The target was a GGDEF domain-containing protein from Clostridium.

Target sequence: MYKVLIFDIKDSRKISNREDLQKTLITLIKECNRIFKEYILSPFCITCGDEWEGLLTINSPHLEIQRFFKNALPSNINFYFGIGIGEISIKDFSLPTNCLDGEAFIKAREELNKAKSNNIFS

Starting antibody Fv, numbered sequentially along each chain: VH: EVQLVQSGAEVKKPGSSVKVSCKASGGIFSEHGYSWVRQAPGQGLEWMGVILPLLGKTNYAQKFQGRVTITADESTSTAYMELSSLRSEDTAVYYCARGEDFFSYLAYWGQGTLVTVSS VL: NFMLTQPHSVSESPGKTVTISCTRSSGGSGHYSVQWYQQRPGSAPTTVIYENTNRASGVPDRFSGSIDSSSNSASLTISGLKTEDEADYYCQSYDYLNLDSVFGGGTKLTVL

All structures and binding effects described here were predicted, and none was measured.

Light L97H, in CDR-L3, was computed to be strongly unfavorable relative to the starting design, which remained the current lead. The leucine had rested against target F68 while its backbone hydrogen-bonded to target N71. The variant could not be placed reliably on the target, but a polar imidazole was plausibly a poor substitute for leucine beside a phenyl ring.

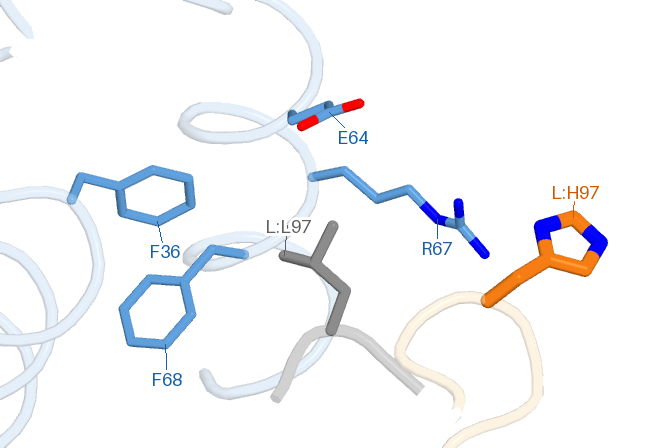
Light L97H is overlaid on the earlier pose, with the old side chain gray, the new one orange and target F36, E64, R67 and F68 blue. The close-ups each come from a single predicted structure, whose polar contacts are dashed; the discussion ignores those that don't recur across predictions.

The paired changes heavy F103T + light L97I were computed to be unfavorable. Heavy F103, in CDR-H3, had lain against the helical target residues L28, E31, I35 and F68. Threonine offered much less nonpolar surface, and isoleucine moved the branch point of light residue 97, also next to target F68. The new pose was uncertain, and the two effects could not be separated.

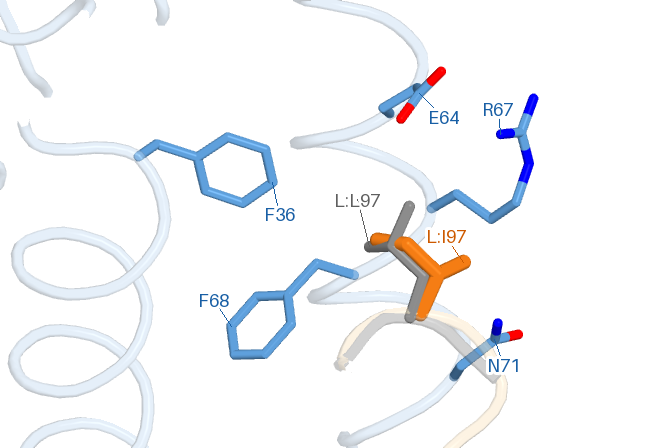
Light L97I is shown with target F36, E64, R67, F68 and N71.

Light N98Q was computed to be neutral and was not retained. Neither amide kept a persistent contact with the target from this CDR-L3 position, consistent with an extra methylene making little difference.

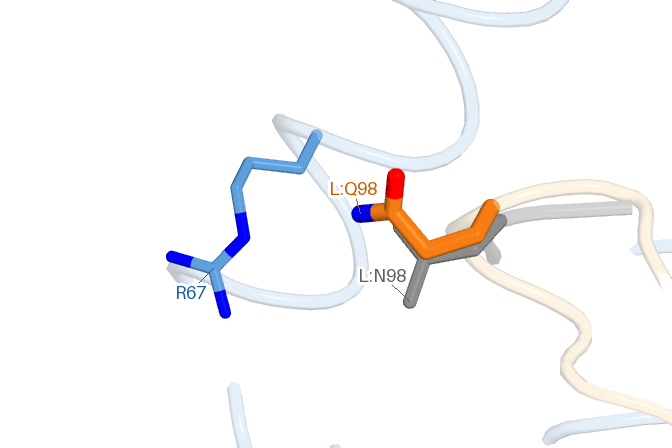
Light N98Q is shown with target R67.

For heavy F103H + light Y96I, the computed effect was strongly unfavorable. Both original aromatic residues had touched target I35, one from CDR-H3 and the other from CDR-L3. A more polar ring and a smaller aliphatic group may have covered this hydrophobic surface poorly, although no dependable pose emerged and neither change was tested alone.

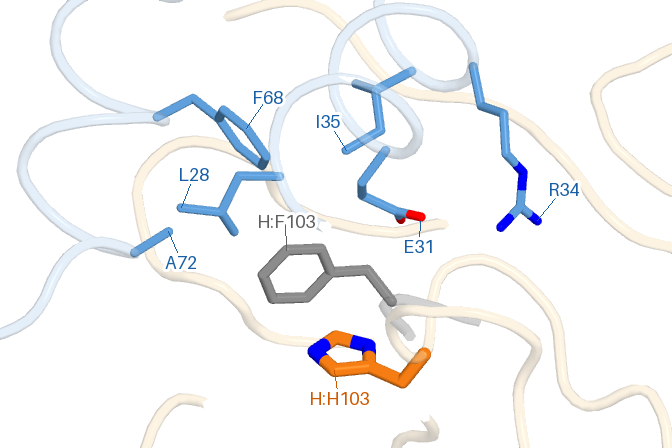
Heavy F103H appears among target L28, E31, R34, I35, F68 and A72.

Heavy D101L, in CDR-H3, was computed to be unfavorable. The aspartate had formed a salt bridge with target R34 while lying near the like charge of target E31. Leucine removed both the attraction and the repulsion, and its own contacts were unresolved. A purely aliphatic side chain may have been ill suited to such charged surroundings.

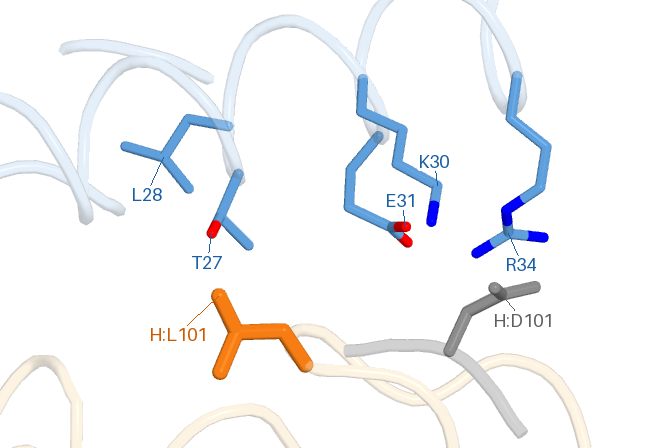
Heavy D101L is overlaid on the earlier pose near target T27, K30, E31 and R34.

Together, heavy K57R + heavy D101E made little computed difference, and the current lead stood. In CDR-H2, arginine preserved the lysine's hydrogen bond to the backbone of target N71 but lost its packing against target A72. Glutamate still touched target R34, without the salt bridge, and remained near target E31. That salt bridge therefore seemed dispensable, at least in this combination.

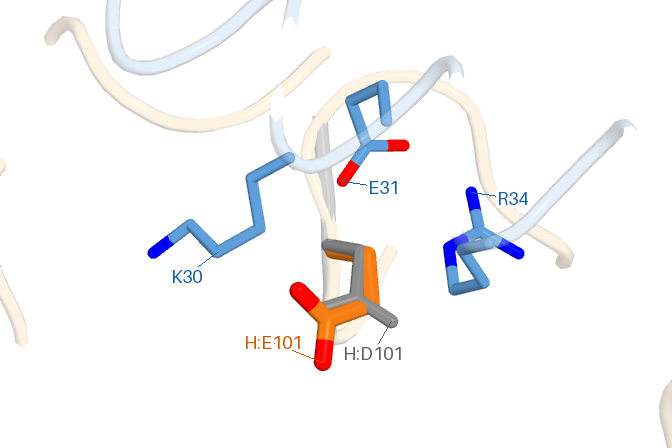
Heavy D101E is shown beside target K30, E31 and R34.

The computed effect of heavy D101Y was neutral, and the aspartate was kept. Tyrosine exchanged the salt bridge and the charge repulsion for packing against target E31 and R34. Nearby, heavy F102 took over contact with target L28 from heavy F103 and traded its packing on target E31 for a backbone hydrogen bond. Since tyrosine was tolerated and leucine was not, the position appeared to accept an uncharged residue with a broad ring and some polarity.

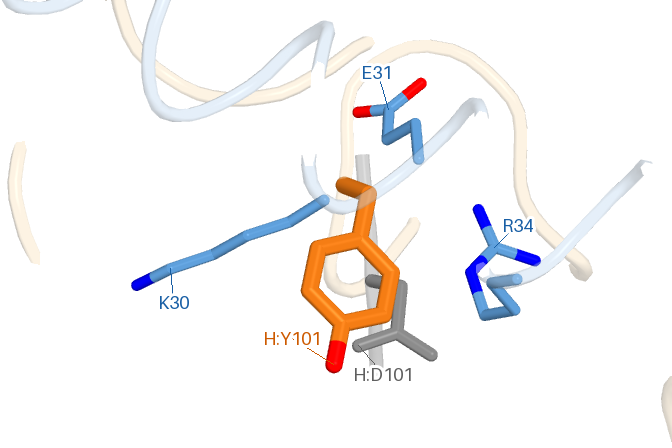
Heavy D101Y appears with target K30, E31 and R34.

Heavy F103Y was computed to be unfavorable. The phenylalanine had occupied a largely nonpolar site lined by target L28, I35 and F68, with its backbone hydrogen-bonded to target E31 and R34. No reliable pose was obtained for tyrosine. As the only addition was a hydroxyl, the site probably lacked either room or a hydrogen-bonding partner for it.

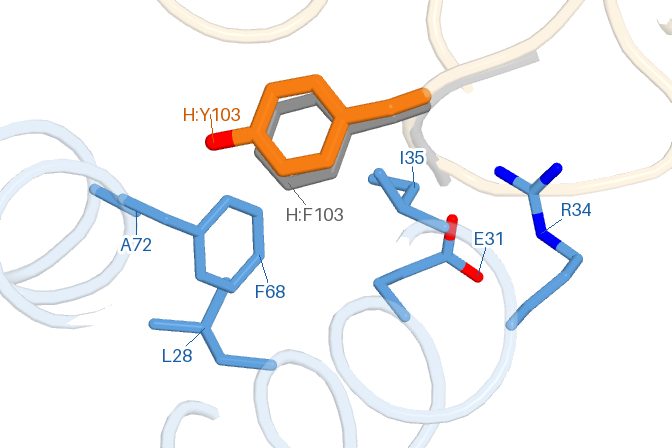
Heavy F103Y is shown among target L28, E31, R34, I35, F68 and A72.

In CDR-H2, heavy L54I had an unfavorable computed effect. Leucine had leaned on the helical target residue T27, whereas the placement of the variant was uncertain. Size and hydrophobicity were essentially conserved, which suggested that branching closer to the backbone disturbed the fit or the loop's shape.

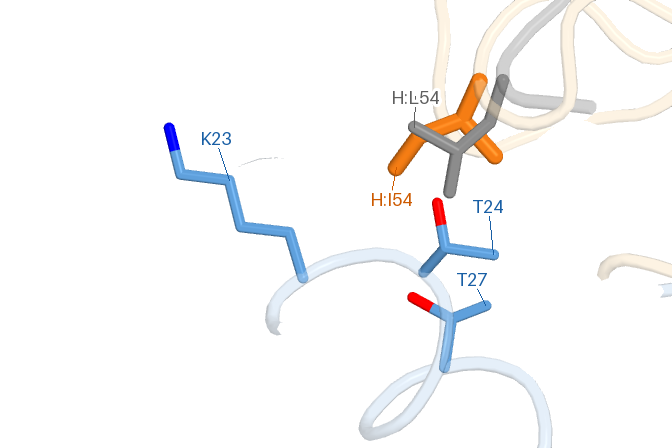
Heavy L54I is drawn beside target K23, T24 and T27.

Heavy K57T was computed to be strongly unfavorable. Lysine had reached the backbone of target N71 and touched target A72 at the end of a helix. The variant gave no trustworthy pose, but the short, beta-branched threonine may have been unable to bring a hydrogen-bond donor to that backbone.

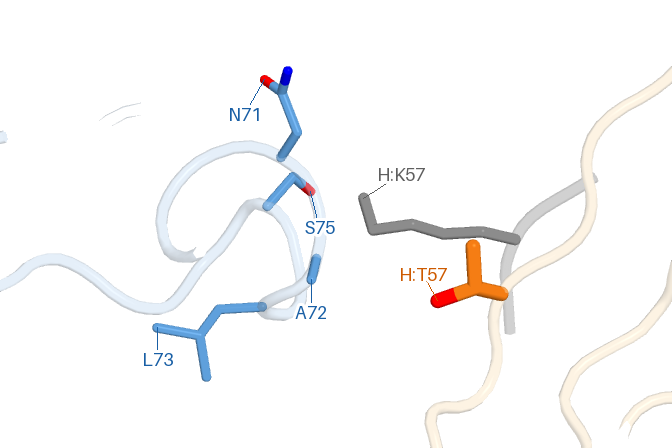
Heavy K57T is shown with target N71, A72, L73 and S75.

At the same position, heavy K57N was computed to be neutral, leaving lysine in the current lead. Asparagine hydrogen-bonded to the backbone of target A72 instead of N71 and touched target P74. Heavy L54 and L55 picked up contacts around target D20, while others were lost, including heavy L55 with target A72. Lysine, arginine and asparagine all bonded to the target backbone, so that ability seemed more important than positive charge.

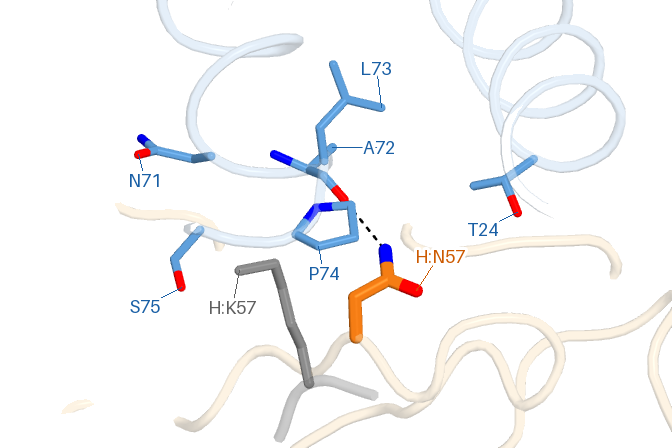
Heavy K57N appears near target N71, A72, L73 and P74.

Light H31P, in CDR-L1, was computed to be favorable, and this variant became the current lead. Histidine had touched target F36 and hydrogen-bonded to target E64. Proline gave up that bond and lay against both target I35 and F36. Heavy F102 also gained a backbone hydrogen bond to target E31, while heavy D101 lost its salt bridge. Better coverage of the hydrophobic helix surface, perhaps helped by a stiffer loop, may have outweighed the polar losses.

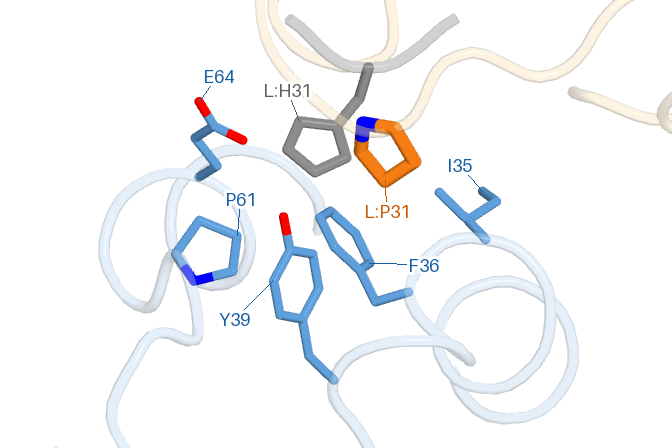
Light H31P is shown with target I35, F36, Y39, P61 and E64.

Against that lead, heavy F102L + light P31Y was computed to be favorable, and both changes were carried forward. In CDR-H3, leucine packed against target E31, where phenylalanine had made a backbone hydrogen bond. Tyrosine kept the contact with target F36, left I35 and extended to P61 and E64. Its larger ring may have covered more of this surface, but the gain could not be assigned to either change alone.

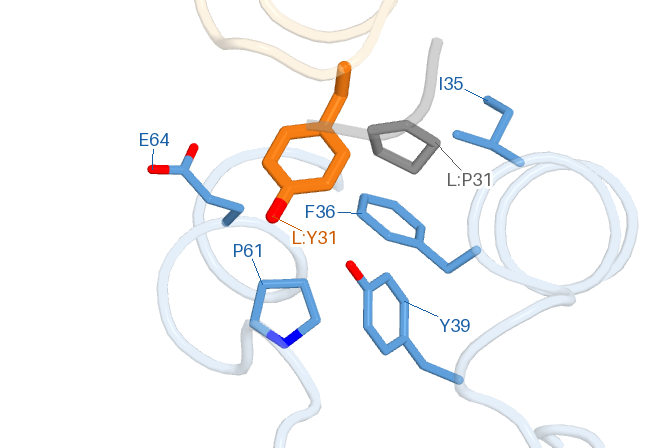
Light P31Y is drawn among target I35, F36, Y39, P61 and E64.

Heavy L55M, in CDR-H2, was computed to be unfavorable and was dropped. Leucine had contacted target L28 and A72, whereas methionine lay along target T24, T27 and L28. Heavy K57 gained a hydrogen bond to the backbone of target L73, but heavy F103 lost its backbone bond to target E31. The longer, more flexible side chain may have shifted the interface at the expense of CDR-H3.

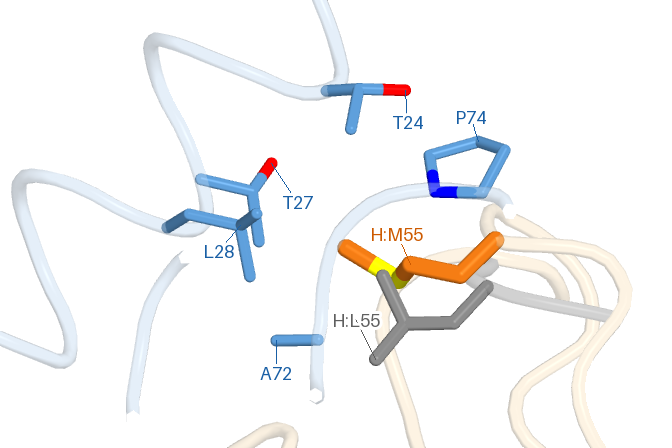
Heavy L55M appears with target T24, T27, L28, A72 and P74.

Light L99Y, in CDR-L3, was computed to be strongly favorable and entered the current lead. Leucine had made no lasting contact with the target. Tyrosine rested against target N71 and hydrogen-bonded to the backbone of target N71 and A72, probably because its ring carried a hydroxyl far enough to meet the exposed helix end. Heavy L102 also gained a backbone hydrogen bond to target E31, and light Y31 moved from target P61 and E64 to I35 and Y39.

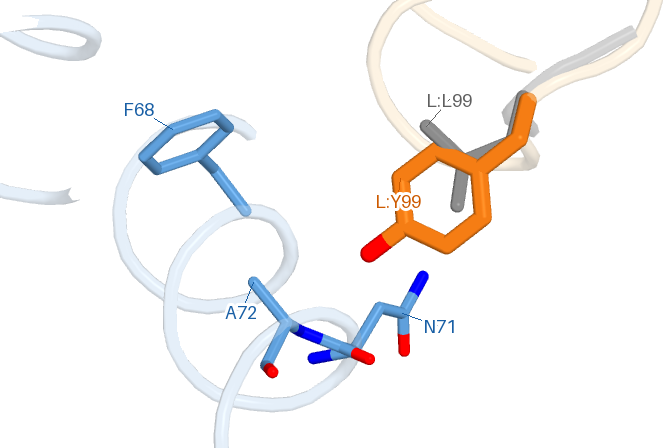
Light L99Y is shown beside target F68, N71 and A72.

The best design overall carried heavy F102L + light H31Y + light L99Y. It was computed to be far more favorable than the start, and its interface was predicted with confidence.

Final sequence: VH: EVQLVQSGAEVKKPGSSVKVSCKASGGIFSEHGYSWVRQAPGQGLEWMGVILPLLGKTNYAQKFQGRVTITADESTSTAYMELSSLRSEDTAVYYCARGEDLFSYLAYWGQGTLVTVSS VL: NFMLTQPHSVSESPGKTVTISCTRSSGGSGYYSVQWYQQRPGSAPTTVIYENTNRASGVPDRFSGSIDSSSNSASLTISGLKTEDEADYYCQSYDYLNYDSVFGGGTKLTVL

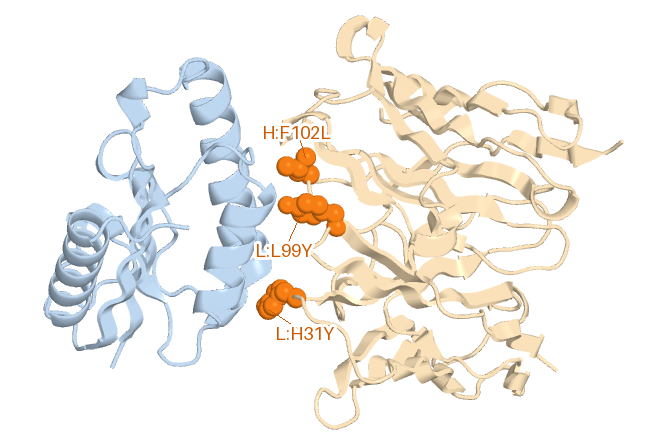
The final complex is shown with the target pale blue, the binder pale orange and the side chains that differ from the start as orange spheres.

Taken together, the predictions favored a binder that covered the hydrophobic helical surface of target L28, I35, F36 and F68 and hydrogen-bonded to the backbone at target N71 and A72. The nonpolar contacts were best served by phenylalanine at heavy 103 and leucines at heavy 54, heavy 55 and light 97, accompanied by light Y96 against target I35. The helix end called for tyrosine at light 99 and a donor with enough reach at heavy 57, such as lysine or asparagine.

At light 31, proline was preferred to histidine, and tyrosine did better still when paired with leucine at heavy 102. Target R34 formed salt bridges with light E51, which was never varied, and heavy D101, where tyrosine also served. The predictions argued against polar groups at heavy 103 or light 97, beta-branched replacements at heavy 54 or 57, methionine at heavy 55 and leucine at heavy 101.